# Fitting a minibinder to a DUF4157 domain-containing protein

How does a small helical protein cover a surface that is partly greasy and partly charged? This site, on a DUF4157 domain-containing protein from an unclassified Sphingobium, places aromatic rings near glutamates and loop backbone. Burying the rings is generally favorable, but polar groups that lose their water need new partners.

Each mutant of a 69-residue minibinder was built on, and compared with, the best design so far, called the baseline. All structures and outcomes came from computed predictions, not measurements. Edited residues always belong to the binder.

Target sequence: MTDSPHIAYYGMGAWPLYVGFTMSPKAFKKEMKRLAVEEIPPFLGSTHANATTHFLERNGALTCIVAMQKQGKDRPFEQIAGLLAHEAVHVAQELWRNIGEREPGAEAEAYLVQMITQCCLQDALKTGRSRREVP

Starting binder: MKLDPSDPSIRSLIKEMFKINLRRLLRRAEKGEISKEEAIEIAKKRIIEFFKENFGVSPEETLEIIKSI

Modelled complex:
């Protein structure tokens, strides 16, 4: 019997990949402990990092955790989206390496990055779940 | 979102994703975890469902593309 995850994960459909997102160092640390990670990495990779992608292998698939620095209430949407798109490219790059895909197709890469970005952005905007209006 | 399965780039995408999934399933078959026939059928089903659910491509269209490999 396993404890419930401290981070919500999304399966990426037919890609052998799971992606979790969190802005909470506490949730991240609890999840690393739940997964029995021997040496828990820092939540963010450097003092200047706004986001860091962490990779694990579980159950025959790559598992990624996108850790992002908590954003202020007034942080522009496009900056959050840009950060998450940047991390989504890192996730896709690691997936290709993990599965040995040396020449991923342009559309495969594009749609995978789109799916990852959308999942992470949905979670990142969770605390501001009021509808956003176009100016 | 609806993709056009007559578009060569979309056909290439479907083929690529099928090959990725099949290769991984054949490794499981090589280990004796599933049969080769099971690996092929699982890969087909997975790709058909993925493209129907996410991109509005019918199972028939996806299967035709897979069979063209």
């Amino acid at each position: 019997m396993t404890d419930s995850p401290h981070i919500a994960y999304y399966g990426m459909g037919a890609w052998p990949l799971y992606v979790g997102f969190t802005m909470s160092p506490k949730a991240f640390k609890k999840e690393m402990k739940r997964l029995a990670v021997e040496e828990i990495p820092p939540f963010l990779g450097s003092t200047h990092a706004n986001a860091t992608t962490h990779f694990l292998e579980r159950n025959g698939a790559l598992t990624c955790i996108v850790a992002m620095q908590k954003q202020g209430k007034d942080r522009p949407f496009e900056q959050i989206a840009g950060l998450l798109a940047h991390e989504a490219v890192h996730v896709a790059q690691e997936l290709w390496r993990n599965i040995g895909e040396r020449e991923p197709g342009a559309e495969a890469e594009a749609y995978l990055v789109q799916m990852i970005t959308q999942c992470c952005l949905q979670d990142a905007l969770k605390t501001g779940r009021s509808r956003r209006e176009v100016p | 979102m609806k993709l056009d399965p007559s578009d060569p780039s979309i056909r290439s995408l479907i083929k690529e994703m099928f090959k990725i999934n099949l290769r991984r399933l054949l490794r499981r078959a090589e280990k004796g975890e599933i049969s080769k026939e099971e690996a092929i059928e699982i890969a087909k089903k997975r790709i058909i469902e993925f493209f129907k659910e996410n991109f509005g491509v019918s199972p028939e269209e996806t299967l035709e593309i897979i069979k063209s490999i």

## Phe13, Glu24 and Leu50

With phenylalanine in place of Leu13, glutamate in place of Arg24 and leucine in place of Phe50, predicted affinity held about level, and the baseline stayed. On the first helix, Phe13 added target Trp15, while Glu24 lost arginine's contacts with target Pro16, Gly60 and Ile99. On the second, Leu50 gave up target Gly13 and Met115. Gains and losses may have cancelled.

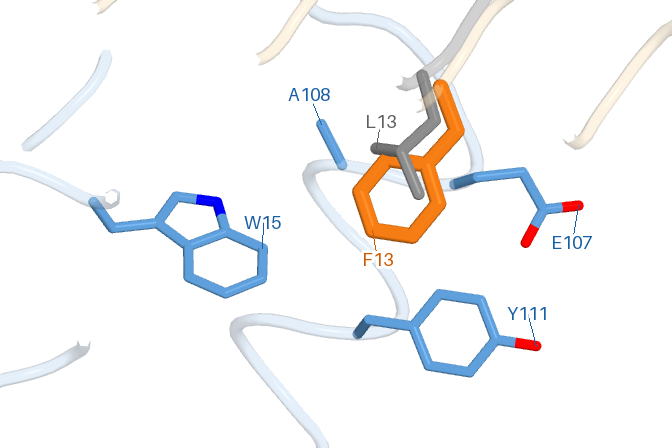
Phenylalanine (orange) in place of Leu13 (gray), with target Trp15, Glu107, Ala108 and Tyr111 (blue). Throughout, dashed lines are the polar contacts of just the one model drawn; only those that persist from model to model count as bonds in the text.

## Trp20, Leu24 and Val47

Tryptophan in place of Ile20, leucine in place of Arg24 and valine in place of Ile47 made predicted affinity fall sharply. The binder could not be placed reliably, leaving its new contacts unknown. Ile20 had rested against target Ile99, where tryptophan may have been too bulky.

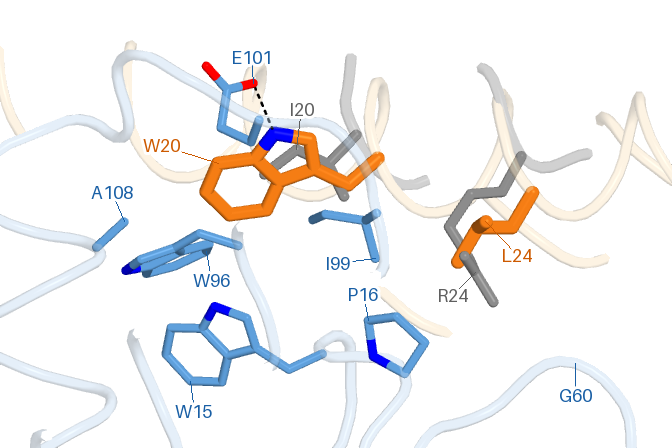
Tryptophan in place of Ile20 and leucine in place of Arg24, near target Trp15, Pro16 and Ile99.

## Leu21, Tyr24 and Glu54

Leucine in place of Asn21, tyrosine in place of Arg24 and glutamate in place of Asn54 brought a large rise in predicted affinity, and this mutant became the baseline. Tyr24 lay against target Pro16 and Ile99, nonpolar partners that suit a ring. Leu21 and Glu54 only grazed the target, and the old hydrogen bonds to its Ala14 and Gly60 backbone disappeared.

The binder also shifted. Its Glu16 left the like-charged target Glu101 and traded a backbone hydrogen bond at target Gly105 for one at Glu107. Reduced repulsion may have helped, though no single edit can take the credit.

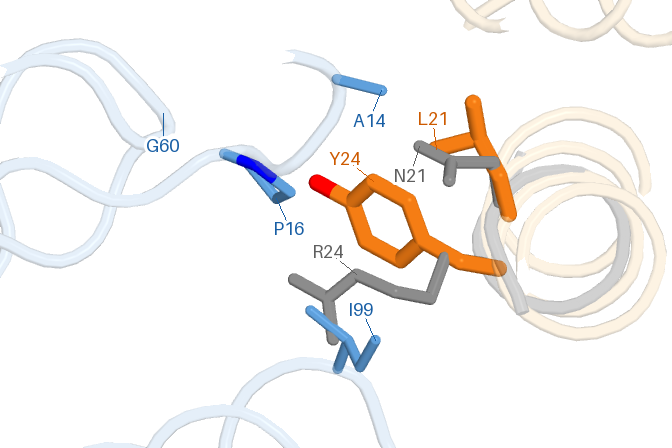
Tyrosine in place of Arg24 and leucine in place of Asn21, with the old binder overlaid on the new pose, near target Ala14, Pro16 and Ile99.

## Gly3, Ala53 and Met66

With glycine in place of Leu3, alanine in place of Glu53 and methionine in place of Ile66, predicted affinity rose. None of these positions touched the target consistently before or after, so their contacts do not explain the gain. All three edits joined the baseline.

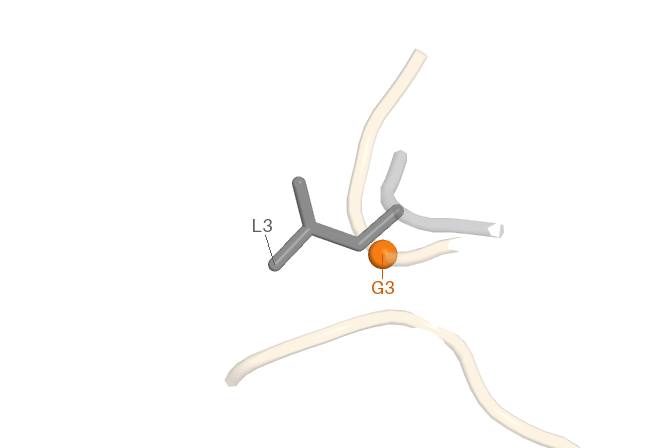
Glycine in place of Leu3, with no target residue close enough to draw.

## Tyr9, Phe17 and His23

This mutant carried tyrosine in place of Ser9, phenylalanine in place of Met17 and histidine in place of Arg23, and its predicted affinity fell. Tyr9 settled against target Glu107, and Phe17 reached beyond target Trp15 to Ala108 and Tyr111. However, the shorter, mostly neutral histidine lost arginine's salt bridge to target Glu101 and its hydrogen bond to the Glu103 backbone. That loss may have outweighed the extra packing.

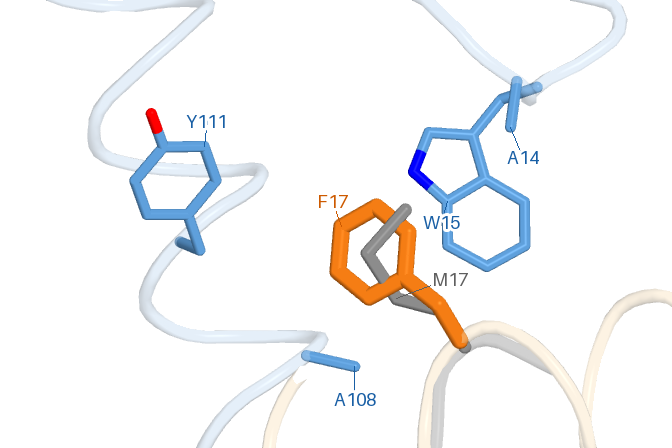
Phenylalanine in place of Met17, beside target Trp15, Ala108 and Tyr111.

## Glu13, Gln24 and Phe46

Glutamate in place of Leu13, glutamine in place of Tyr24 and phenylalanine in place of Arg46 produced a steep fall in predicted affinity. No trustworthy arrangement of the complex emerged. Leu13 had covered target Glu107, Ala108 and Tyr111, so glutamate there could have both spoiled nonpolar packing and set two negative charges together.

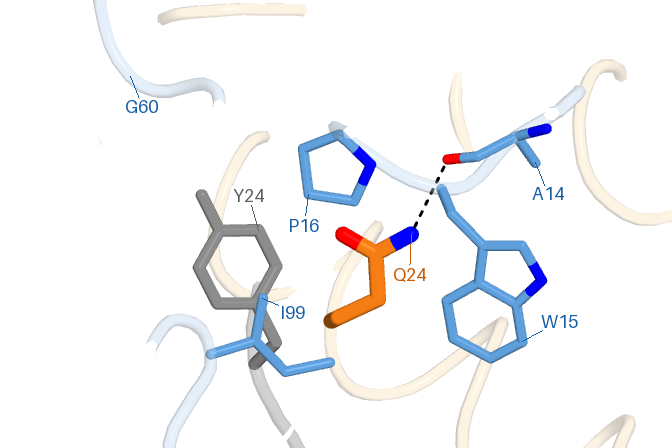
Glutamine in place of Tyr24, near target Pro16 and Ile99.

## Asn9, Thr17 and Leu54

With asparagine in place of Ser9, threonine in place of Met17 and leucine in place of Glu54, predicted affinity fell. Asn9 still brushed target Glu107, and Thr17 still met Trp15. Leucine could not make the hydrogen bond that Glu54 formed with target Tyr111 in this baseline, and binder Phe50 also lost that ring. A looser hold on it was a plausible cause.

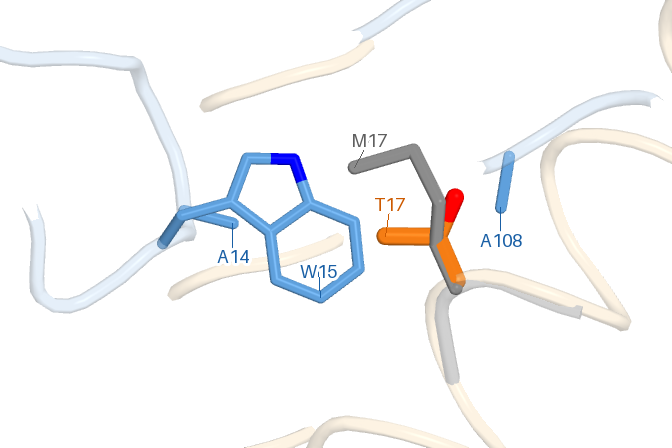
Threonine in place of Met17, with target Ala14, Trp15 and Ala108.

## Gln9, Lys61 and Val69

Glutamine in place of Ser9, lysine in place of Glu61 and valine in place of Ile69 left predicted affinity essentially unchanged, and the edits were not kept. Like serine, Gln9 only skimmed target Glu107. The other positions had no lasting target contact in either form.

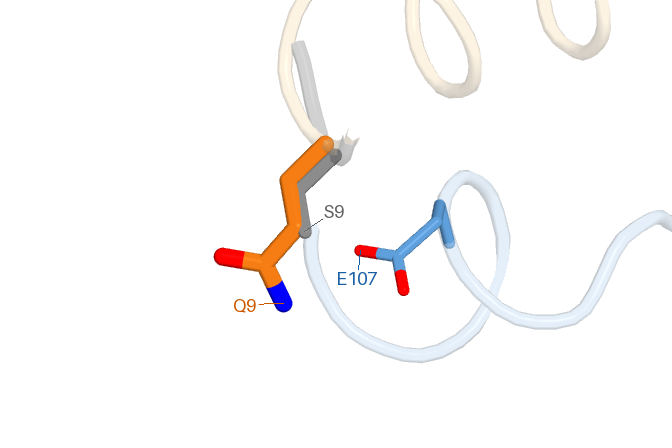
Glutamine in place of Ser9, beside target Glu107.

## Gln27, Leu46 and Lys50

Combining glutamine in place of Arg27, leucine in place of Arg46 and lysine in place of Phe50 made predicted affinity fall heavily. Phe50 had spanned target Gly13, Ala14, Tyr111 and Met115, a largely nonpolar patch ill suited to a charge, and lysine kept only Tyr111. Leu46 scarcely reached target Ala14, which arginine had covered. Gln27 retained the backbone hydrogen bond to target Ile99 but lost the one to Gly100. Each loss could have contributed.

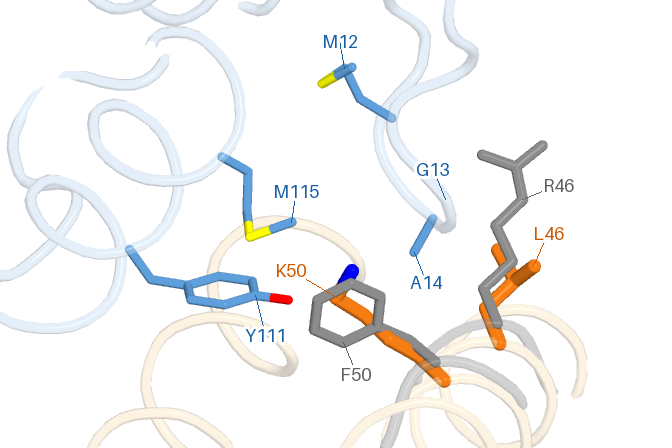
Lysine in place of Phe50 and leucine in place of Arg46, near target Ala14, Tyr111 and Met115.

## Met13, Tyr16 and His27

With methionine in place of Leu13, tyrosine in place of Glu16 and histidine in place of Arg27, predicted affinity fell far below the baseline. Glu16 had hydrogen-bonded to the backbone of target Ala106, Glu107 and Ala108. These begin a helix, where free NH groups typically welcome a carboxylate. Tyrosine exchanged those bonds for one to target Gly105 and broader packing, probably a poor trade. Meanwhile, Met13 lost target Tyr111, and His27 let go of Ile99 and Gly100.

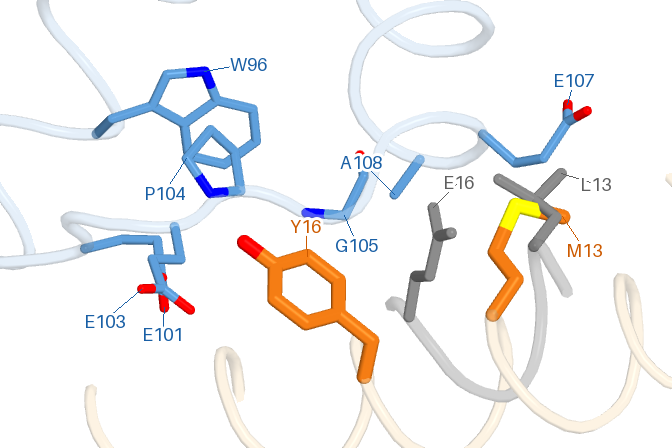
Tyrosine in place of Glu16 and methionine in place of Leu13, near target Gly105, Glu107 and Ala108.

## Leu20, Val47 and Val55

Leucine in place of Ile20, valine in place of Ile47 and valine in place of Phe55 led to a large fall in predicted affinity, with the binder's placement uncertain. Ile20 had nestled among target Trp15, Trp96, Glu101 and Pro104, and Phe55 had leaned on Tyr111. All three edits preserved nonpolar character, suggesting that shape and size mattered.

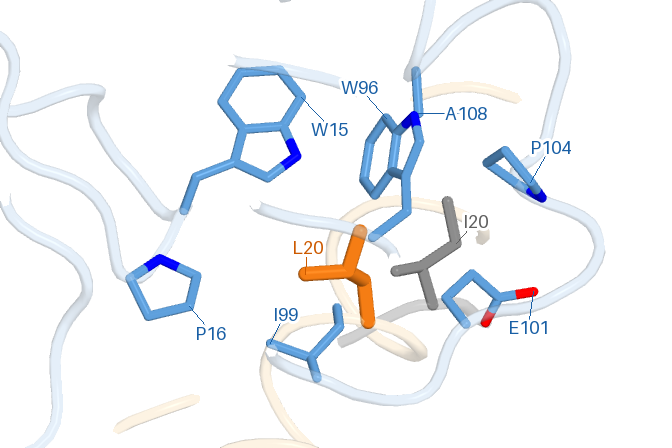
Leucine in place of Ile20, among target Trp15, Trp96, Glu101 and Pro104.

## Thr16, Arg24 and Val55

Given threonine in place of Glu16, arginine in place of Tyr24 and valine in place of Phe55, predicted affinity fell steeply. The modelled complex was too uncertain to read. Threonine was probably too short for glutamate's backbone bonds, and valine offered target Tyr111 no ring. Arg24 had been accommodated in the starting design, making it hard to blame alone.

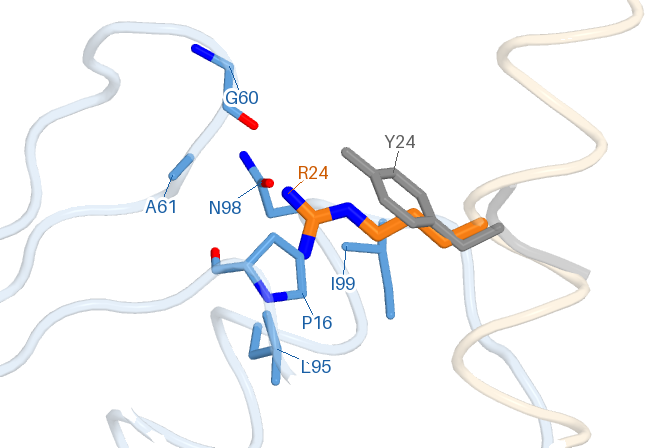
Arginine in place of Tyr24, overlaid on the earlier design's pose, near target Pro16, Gly60 and Ile99.

## Glu17, Val20 and Phe47

Glutamate in place of Met17, valine in place of Ile20 and phenylalanine in place of Ile47 brought a sharp fall in predicted affinity. Glu17 put a charge against target Trp15 and Ala108, where shedding water was likely costly. The smaller Val20 no longer reached target Trp96, and Phe47 lost isoleucine's faint contact with target Ala14.

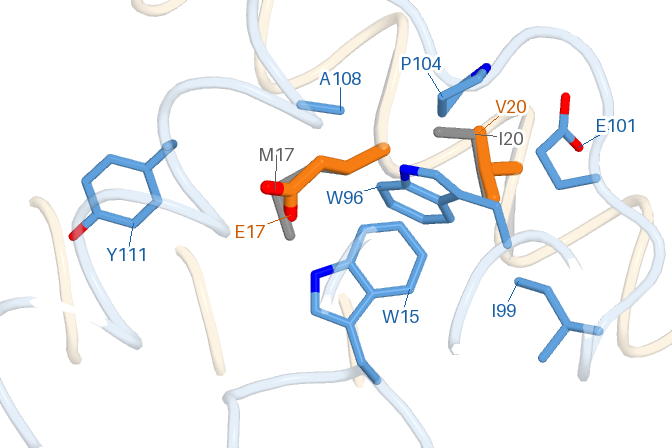
Valine in place of Ile20 and glutamate in place of Met17, near target Trp15, Trp96 and Ala108.

## Phe21, Met24 and Glu27

This mutant had phenylalanine in place of Leu21, methionine in place of Tyr24 and glutamate in place of Arg27, and predicted affinity fell. Phe21 sat more firmly on target Ala14 and Trp15, but Met24 lost target Pro16, and binder Ile20 lost Trp96. Glu27, unable to donate hydrogen bonds as arginine had, left target Ile99 and Gly100. The added packing apparently could not compensate.

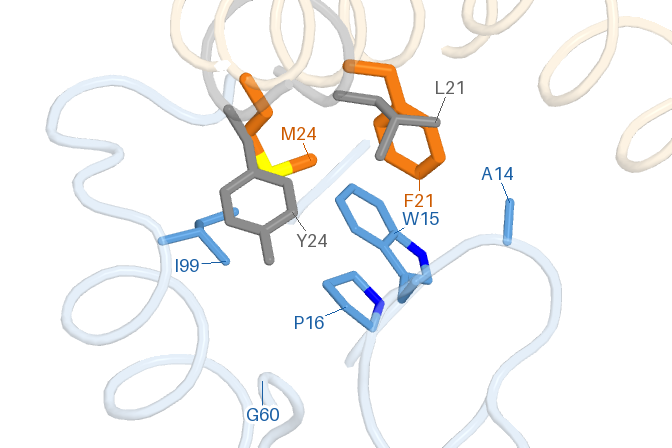
Methionine in place of Tyr24 and phenylalanine in place of Leu21, near target Trp15, Pro16 and Ile99.

## Thr27, Met47 and Ile50

With threonine in place of Arg27, methionine in place of Ile47 and isoleucine in place of Phe50, the fall in predicted affinity was large. Neither Thr27 nor Met47 held a target contact. Ile50 kept target Gly13 and Ala14 but lost Tyr111 and Met115. Shorter reach at positions 27 and 50 was a likely cost.

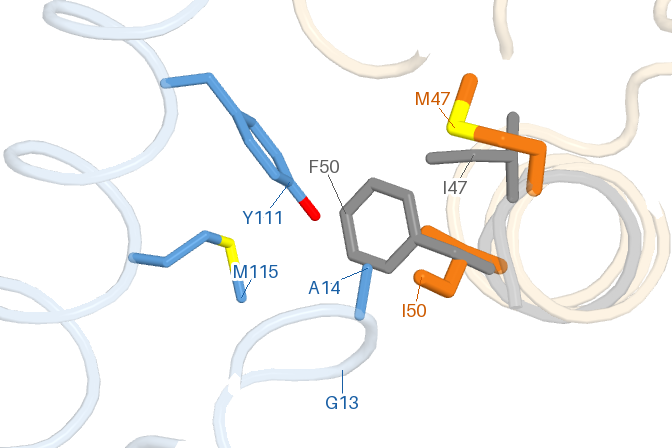
Isoleucine in place of Phe50 and methionine in place of Ile47, near target Ala14, Tyr111 and Met115.

## Arg36, Arg52 and Glu59

Arginine in place of Lys36, arginine in place of Lys52 and glutamate in place of Pro59 hardly moved predicted affinity, and the baseline stood. Neither the old nor the new side chains engaged the target consistently.

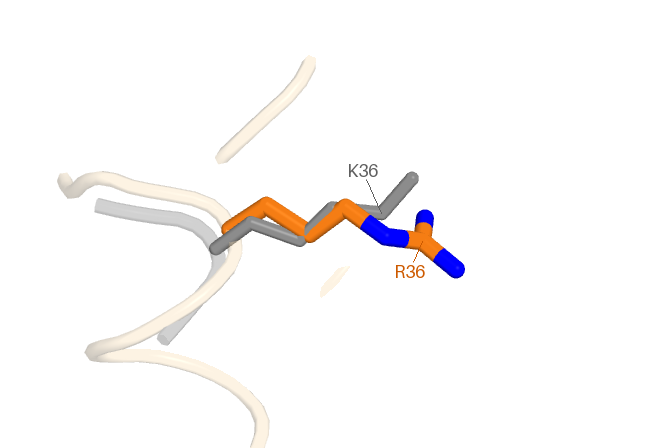
Arginine in place of Lys36, with no target residue close enough to draw.

## The final design and its lessons

The best design combined Leu21, Tyr24 and Glu54 from the third mutant with Gly3, Ala53 and Met66 from the fourth. Its predicted affinity was far above the start, and its interface was modelled with confidence.

Final binder: MKGDPSDPSIRSLIKEMFKILLRYLLRRAEKGEISKEEAIEIAKKRIIEFFKAEFGVSPEETLEIMKSI

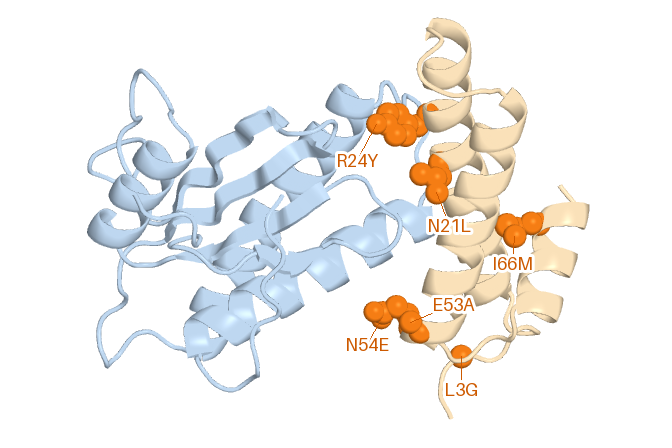
The final complex, with the target pale blue, the binder pale orange and side chains that differ from the start as orange spheres.

Because edits came in threes, preferences at single positions remain inferences. The predictions favored a closely fitted nonpolar center: binder Leu13 against target Ala108 and Tyr111, Met17 against target Trp15, Ile20 reaching target Trp15 and Trp96, and Tyr24 over target Pro16 and Ile99. They also favored rings at binder positions 50 and 55 around target Tyr111, although an early mutant carrying Leu50 broke even.

Around that center, they favored long polar side chains with specific partners: binder Glu16 at the start of the target helix, Arg23 paired with target Glu101, Arg27 on the target's Ile99 and Gly100 backbone, and Glu54 bonded to target Tyr111. They argued against putting charges at binder positions 13, 17 or 50, reshaping Ile20, or giving up those polar anchors for extra packing.